Biochemist: The target is a bacterial ArsR-type helix-turn-helix protein: MPELDPIIHAPNRLRICAMLATSAELDFRLLKAQLDVSDSVLSKQLKALEDANYIEAKKRSYNGRPRTWVSLTDLGQLAFNNHVAALKSIINND

The starting binder is a nanobody, numbered sequentially rather than by an antibody scheme: QVQLVESGGGLVQAGGSLRLSCAASGITFSNHWMAWYRQDPGKQRALVARIDTKGSTYYDDSVKGRFTISRDNAKNTVHLQMNSLKPEDTAVYYCNAIDKETGDFYWGQGTQVTVSS

Co-folded model of the target and the binder:
């Protein structure tokens, strides 16, 4: 039975993982808008996830403008799924 | 002050074995996820193996069946038994601790593993 993931179990990091689990790839500006946080707060959250190897960040052009795109790695997806299972266990008193 | 001190690295021929050890101090060891990462020059550290506080393990696909992570909570140590080593395993290996309640990361200084062909 998996433990709660201490990297994912923070308010903003949980929301980031949940968004990335339902969308293959999201740009930094969309993540920032959805979380309603500053650039520095978002960057800090993404760095923690990246250091854990849960996300990848790539710079790609969109309409000639550089954008940072974020996605879950295979490890990040597995970790998120395990975290959700751990949460469900707690909620259901398993 | 948190300290993670790796040992057991070195030079070994392909097909050989090494056992890495990491001694931890300044943390409540039994409450930490422990892991080994490895880093090639110019690259991000990549997770090799992790063991949670209940002893459940994760391995990167590239090392499954060859590497074994273990922990000894009485001695505050985590180990990585590395068998059937390949030149591709050459890297600096880092011990990592994650406080399961806060998510704080702690890193060791790293130990070089070099696998010759």
């Amino acid at each position: 039975m998996p433990e709660l993931d201490p990297i994912i179990h923070a308010p903003n990091r949980l929301r980031i993982c949940a968004m990335l689990a339902t969308s293959a790839e999201l740009d930094f500006r969309l993540l920032k808008a959805q979380l309603d946080v500053s650039d520095s707060v978002l960057s800090k959250q993404l760095k923690a996830l990246e250091d854990a190897n849960y996300i990848e960040a790539k710079k790609r052009s969109y309409n000639g403008r550089p954008r940072t795109w974020v996605s879950l790695t295979d490890l990040g997806q597995l970790a998120f799924n395990n975290h959700v299972a751990a949460l469900k266990s707690i909620i259901n008193n398993d | 002050q948190v300290q993670l001190v790796e040992s057991g690295g070195g030079l070994v021929q392909a097909g050989g074995s090494l056992r890495l050890s990491c001694a931890a101090s300044g943390i409540t060891f039994s409450n930490h996820w422990m892991a080994w990462y490895r880093q090639d020059p110019g690259k991000q550290r990549a997770l090799v193996a992790r063991i949670d506080t209940k002893g459940s393990t994760y391995y990167d696909d590239s090392v499954k069946g060859r590497f074994t992570i273990s922990r000894d909570n009485a001695k505050n140590t985590v180990h990585l038994q590395m068998n059937s080593l390949k030149p591709e395993d050459t890297a600096v290996y880092y011990c990592n601790a994650i406080d399961k309640e806060t998510g704080d990361f702690y890193w060791g200084q790293g130990t070089q593993v070099t696998v010759s062909s």

How does it sit?

Structural biologist: Every structure and effect here is predicted, and none rests on measurement. The binder's CDR loops gather around the target's N-terminal loop, with W33, D52, T53, K54 and K100 surrounding target E3, and I98 against target P6 and I7. Binder Y58 rests on the target's helical L75 and L78, while framework residues Q44, R45 and L47 hold target E50 and N53. We compare each variant with the template, meaning the best design so far.

Biochemist: Does the Y58M+F105I variant bind more tightly than the starting design?

Structural biologist: No, predicted binding is much weaker. In CDR2, M58 keeps target L78 but loses L75. In CDR3, I105 adds target D51 to phenylalanine's contacts with I7 and A52. The framework's backbone hydrogen bonds to target N53 also disappear. Removing both rings may shift the binder, but neither change can be singled out.

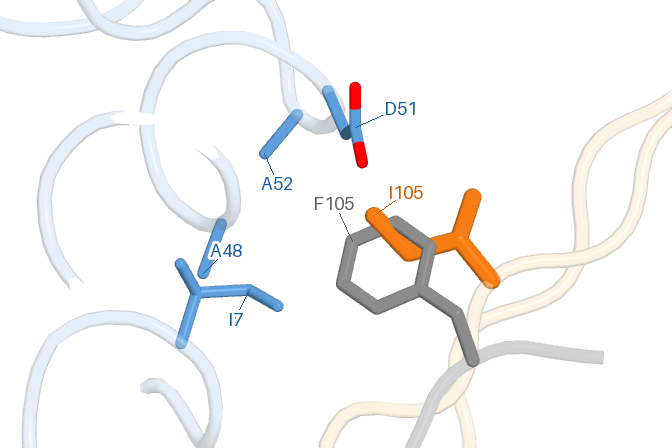
F105I beside target I7, D51 and A52, with the old side chain gray, the new one orange and the target's residues blue. The close-ups each come from a single predicted structure, whose polar contacts are dashed; the description keeps to bonds found in a majority of the models.

Biochemist: Is R50K+I98V+D99R a poorer binder?

Structural biologist: Yes, it is predicted to be poorer. Yet K50 keeps the hydrogen bond to target Y54, V98 still meets target P6 and I7, and position 99 still only grazes P6. Binder Y37 even gains contact with target A52, so the contacts leave the decline unexplained.

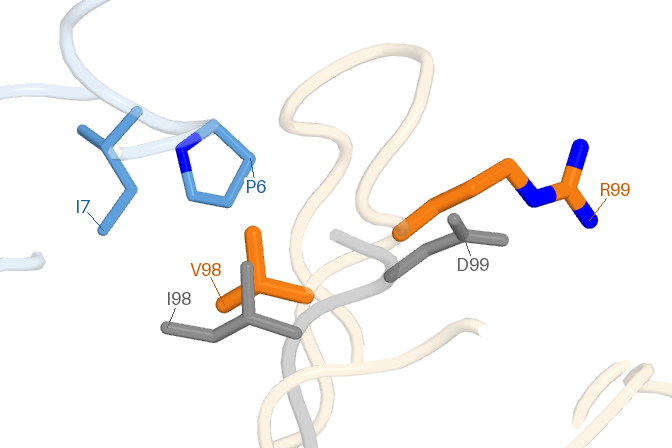
I98V and D99R near target P6 and I7.

Biochemist: Predict how T53H affects complex formation.

Structural biologist: It is predicted to be strongly disfavoured. In CDR2, T53 hydrogen-bonds to target E3 through both backbone and side chain. With histidine, no reliable binding arrangement emerges, probably because the larger ring cannot reproduce that close hydroxyl geometry.

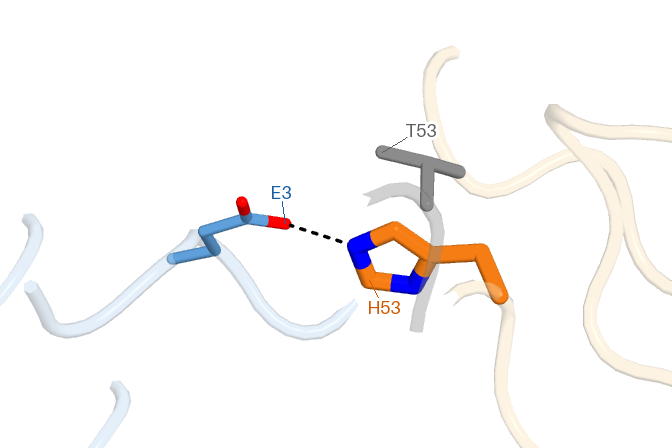
T53H beside target E3.

Biochemist: Tell me what K54L does to affinity.

Structural biologist: It raises predicted affinity, so this becomes the template. Both residues lie against target E3, but the lysine makes no salt bridge there. Leucine may be a better partner for glutamate's methylene groups, though the contacts themselves show no difference.

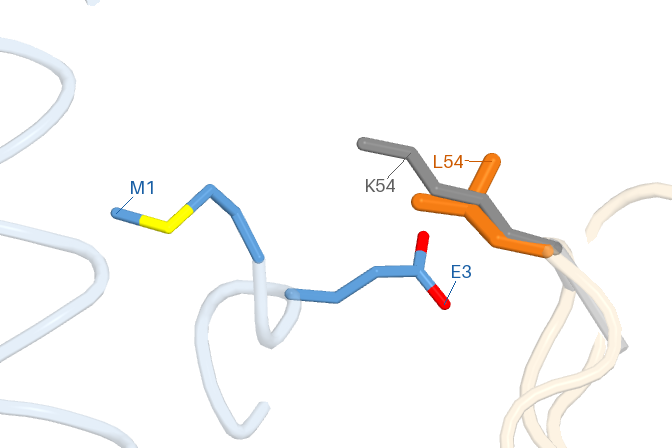
K54L near target M1 and E3.

Biochemist: Does W33N leave binding intact?

Structural biologist: No, it severely impairs predicted binding. In CDR1, W33 hydrogen-bonds to target E3 while covering D5 and P6. The variant cannot be placed with confidence. Asparagine can donate a hydrogen bond, but presumably lacks the indole's reach and broad face.

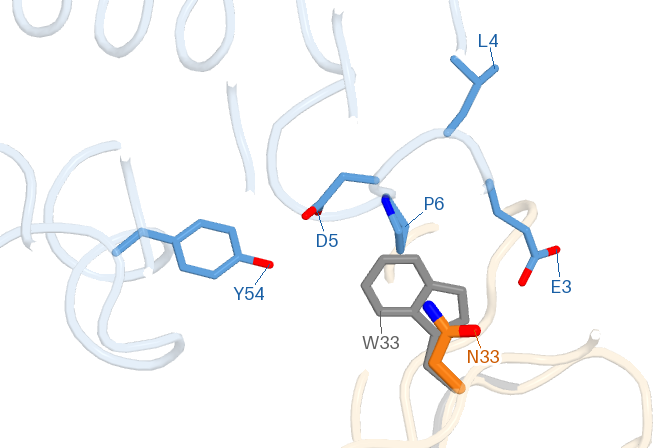
W33N laid onto the earlier design's pose, with target E3, D5 and P6.

Biochemist: Does G103A bind more tightly than the template?

Structural biologist: No, predicted binding is essentially unchanged, and we keep glycine. Alanine turns a glancing CDR3 contact with target P6 into real packing, but binder I98 loses its contact with that proline. The two may cancel.

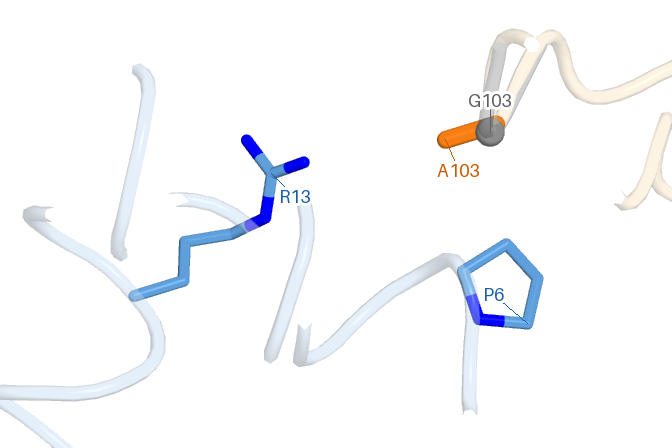
G103A near target P6 and R13.

Biochemist: Is T53M+Y58I a poorer binder?

Structural biologist: Yes, far poorer in the prediction, with no dependable placement. Methionine lacks the hydroxyl that bonds to target E3, and isoleucine replaces the ring spanning target L75 and L78. Either loss could be responsible.

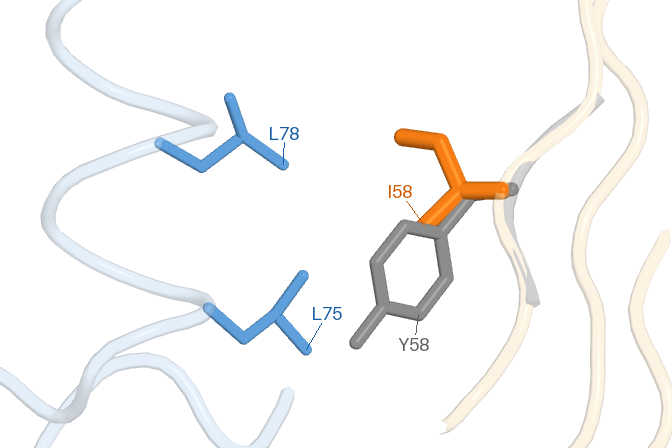
Y58I laid onto the earlier design's pose, with target L75 and L78.

Biochemist: What is expected of K100Q for complex formation?

Structural biologist: It is predicted to be heavily disfavoured. K100, in CDR3, forms a salt bridge with target E3, and with neutral glutamine the binding arrangement becomes uncertain. The positive charge may matter especially because binder D52 puts another negative charge nearby.

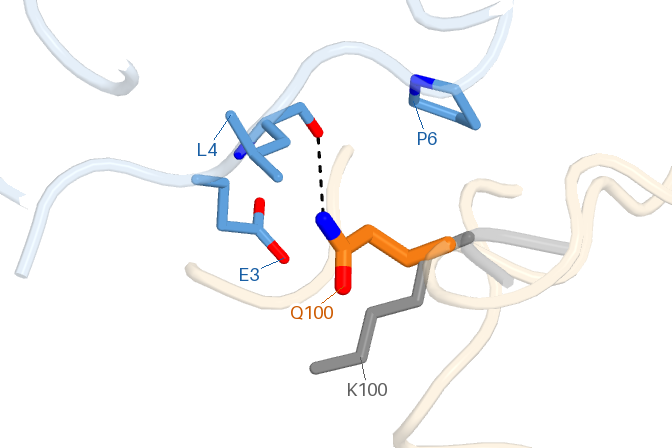
K100Q near target E3, L4 and P6.

Biochemist: What does D99Y do to affinity?

Structural biologist: It leaves predicted affinity about the same, so the template stays. Aspartate and tyrosine both merely brush target P6, suggesting that this side chain contributes little directly.

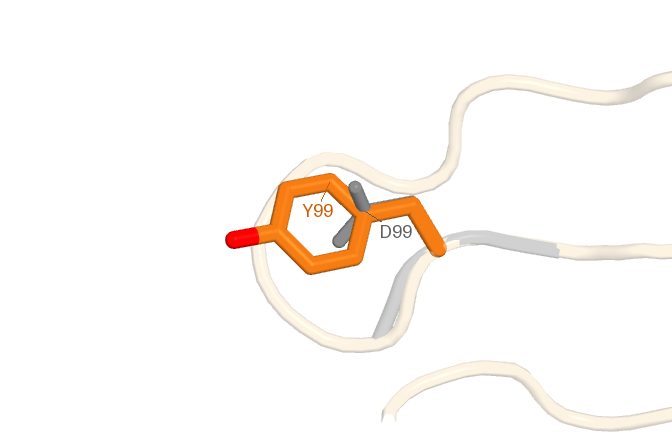
D99Y, with no target residue close enough to be drawn.

Biochemist: Does binding survive Y58G?

Structural biologist: No, predicted binding suffers badly, and no convincing complex emerges. Glycine has no side chain to lay across target L75 and L78. This change isolates position 58, and suggests that covering those leucines anchors the binder.

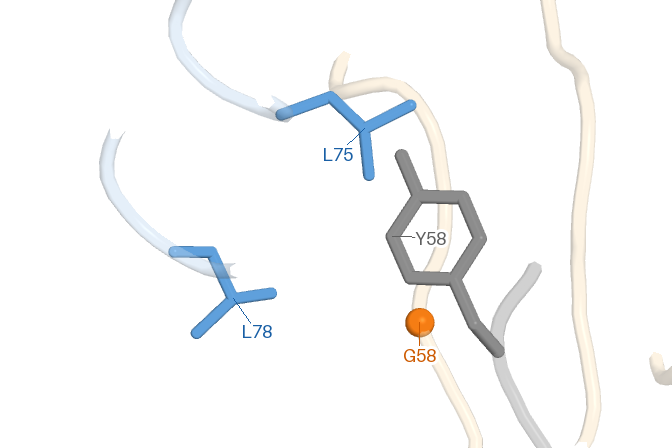
Y58G beside target L75 and L78.

Biochemist: Does D52R+D99E+G103H bind more tightly?

Structural biologist: No, it is predicted to bind far more weakly. Arginine might seem to relieve the like-charge pairing of binder D52 with target E3, and the other changes replace residues that only skim target P6. But the variant has no trustworthy placement. Added bulk could be the trouble, though we cannot say where.

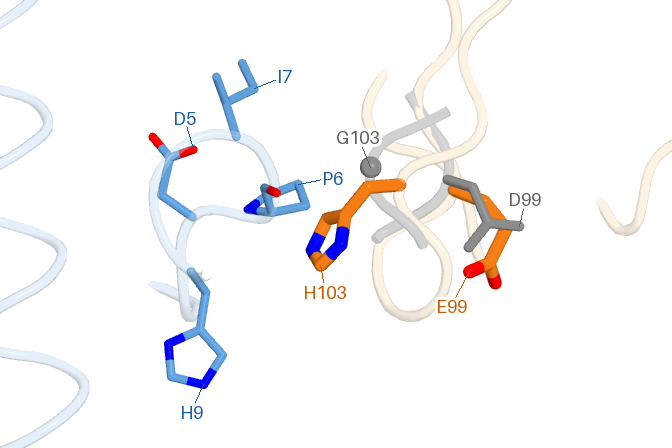
G103H and D99E laid onto the earlier design's pose, with target D5, P6, I7 and H9.

Biochemist: Is L54P a poorer binder than the template?

Structural biologist: Yes, much poorer by prediction. Proline still lies against target E3, but neighbouring binder D52 no longer does. Proline restricts the backbone and lacks an amide hydrogen, so it may distort the CDR2 turn.

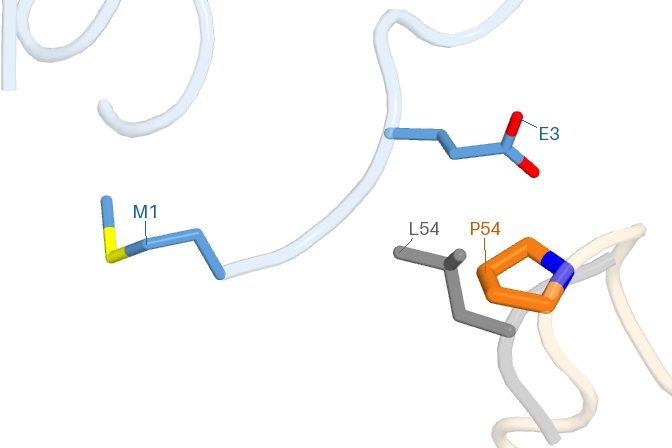
L54P near target M1 and E3.

Biochemist: Predict the effect of S56N+F105M on complex formation.

Structural biologist: It is predicted to be favoured, and both changes enter the template. S56 has no consistent contact, whereas N56 hydrogen-bonds to the backbone of target M1. M105 gives up phenylalanine's packing on target I7 and A52, just brushing I7, while binder W33 gains packing against target E3. The new hydrogen bond is a plausible cause, but is not isolated.

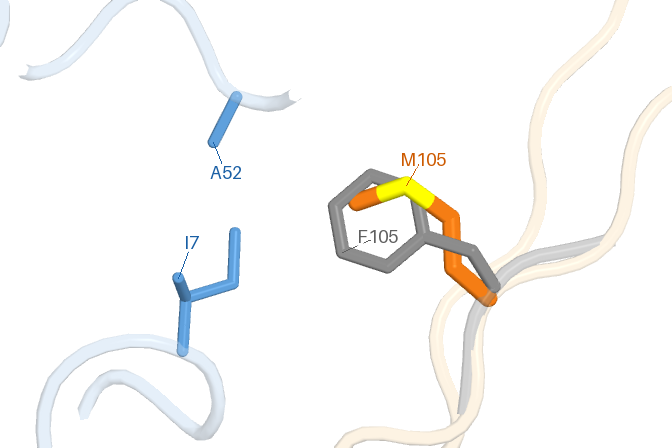
F105M near target I7 and A52.

Biochemist: Tell me what W33Q+N56G+I98L does to affinity.

Structural biologist: It lowers predicted affinity sharply, leaving the binder's position unresolved. The changes remove the indole over target E3, D5 and P6, delete the amide that reaches M1, and reshape the side chain against P6 and I7. Given W33N, losing tryptophan could be enough, although the others may contribute.

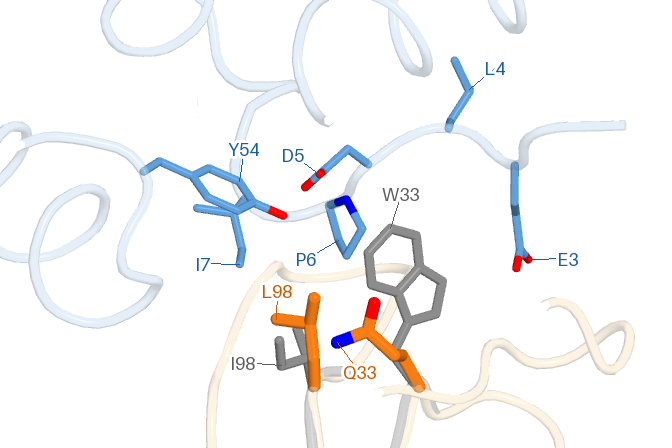
W33Q and I98L laid onto the earlier design's pose, with target E3, D5, P6 and I7.

Biochemist: Does L54I+N56R leave binding intact?

Structural biologist: No, it impairs predicted binding. R56 keeps the backbone hydrogen bond to target M1 and adds packing there, and binder Y37 bonds to the backbone of target A52. However, I54 only grazes target M1 and E3, and binder W33 loses its packing on E3. A looser fit around that glutamate may outweigh the gains.

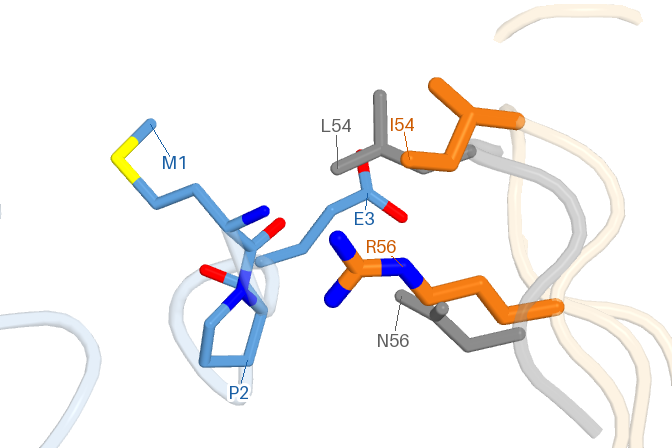
N56R and L54I near target M1, P2 and E3.

Biochemist: Does D52Y bind more tightly?

Structural biologist: No, predicted binding is weaker. Tyrosine removes the like charge but scarcely reaches target E3. Although binder Y37 gains a bond to target A52's backbone, binder R50, N56 and I98 lose their contacts with target Y54, M1 and P6, respectively. The compact aspartate may help organize the loop despite its charge.

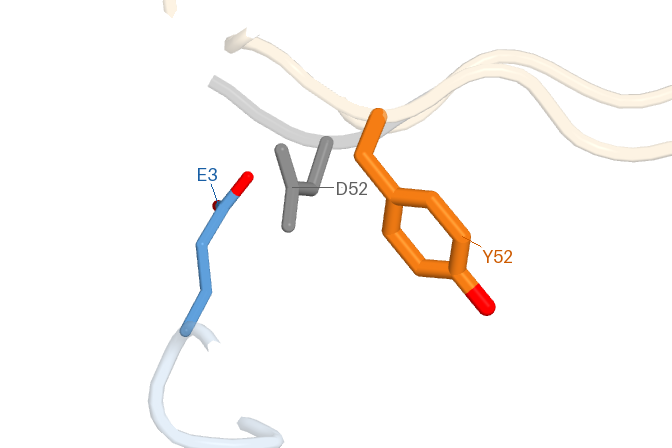
D52Y beside target E3.

Biochemist: Is D52E+Y58G+G103F a poorer binder?

Structural biologist: Yes, it is predicted to be far poorer. F103 settles against target P6, H9, A10 and P11, and its backbone bonds to R13. Binder Q44 and W107 also gain packing. But E52 retains the like charge beside target E3, G58 abandons the target's leucines, and hydrogen bonds to target N53 and M1 from binder L47 and N56 vanish. The new contacts apparently cannot compensate, and Y58G is already costly alone.

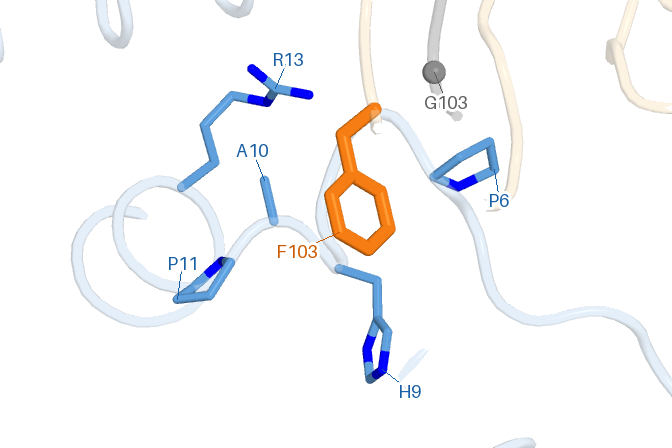
G103F among target P6, H9, A10, P11 and R13.

Biochemist: How should I98W affect complex formation?

Structural biologist: It is predicted to be disfavoured. Tryptophan keeps target I7 but loses P6. Binder R50 gains packing on target Y54, while N56 loses its bond to target M1. The indole may be too large to nestle where isoleucine does.

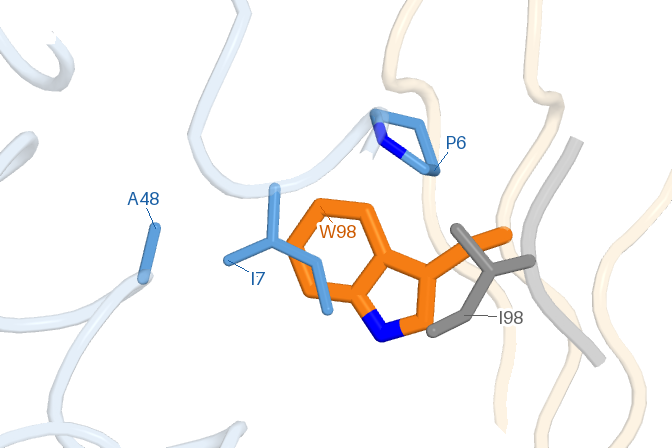
I98W near target P6, I7 and A48.

Biochemist: And what does H32Y+I98V+D99P do to affinity?

Structural biologist: It raises predicted affinity, and all three changes are kept. Position 32, in CDR1, makes no lasting contact either way, V98 still meets target P6 and I7, and P99 only grazes P6. The contacts don't explain the gain. Proline might stiffen CDR3 helpfully, but no change is isolated, and I98V also appears in an earlier, poorer variant.

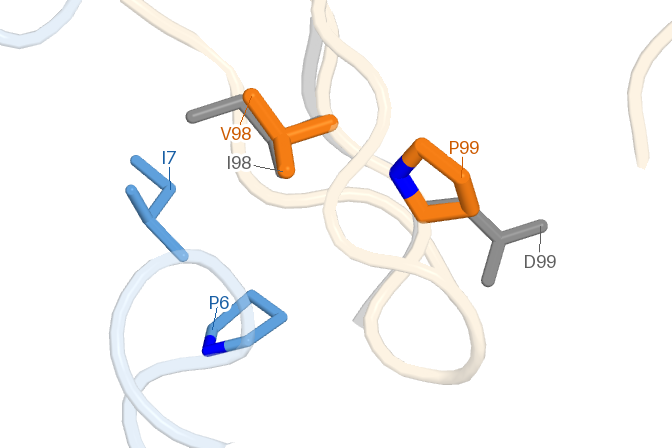
I98V and D99P near target P6 and I7.

Biochemist: Which design is best overall?

Structural biologist: That last one, carrying H32Y+K54L+S56N+I98V+D99P+F105M: QVQLVESGGGLVQAGGSLRLSCAASGITFSNYWMAWYRQDPGKQRALVARIDTLGNTYYDDSVKGRFTISRDNAKNTVHLQMNSLKPEDTAVYYCNAVPKETGDMYWGQGTQVTVSS

It is predicted to bind far better than the starting design, with a confidently modelled interface.

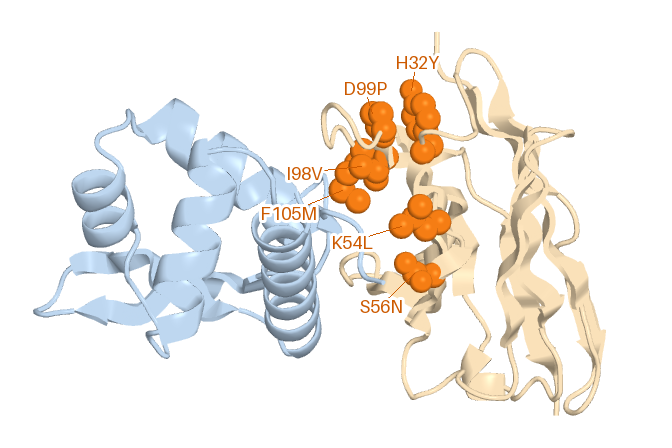
The whole final complex, target pale blue and binder pale orange, with side chains that differ from the start as orange spheres.

Biochemist: So what does this target want from a binder?

Structural biologist: The predictions favour a close fit around target E3, using the binder's indole at 33, a small hydroxyl side chain at 53, leucine at 54 and aspartate at 52. They also favour lysine over glutamine at 100, although its salt bridge is not evident in the final model.

Target P6 and I7 seem to suit a compact branched residue at binder position 98, and target L75 and L78 a broad ring such as tyrosine at 58. Binder R50 and the framework hold target Y54, E50 and N53. Asparagine at 56, reaching target M1, and methionine at 105, finally resting on target D51 and A52, are supported only as a pair.

The predictions argue against shrinking binder W33 or Y58, enlarging 52, 53 or 98, and putting proline at 54. Extra contacts seem to offer little when the hold on the target's glutamate or leucines is lost.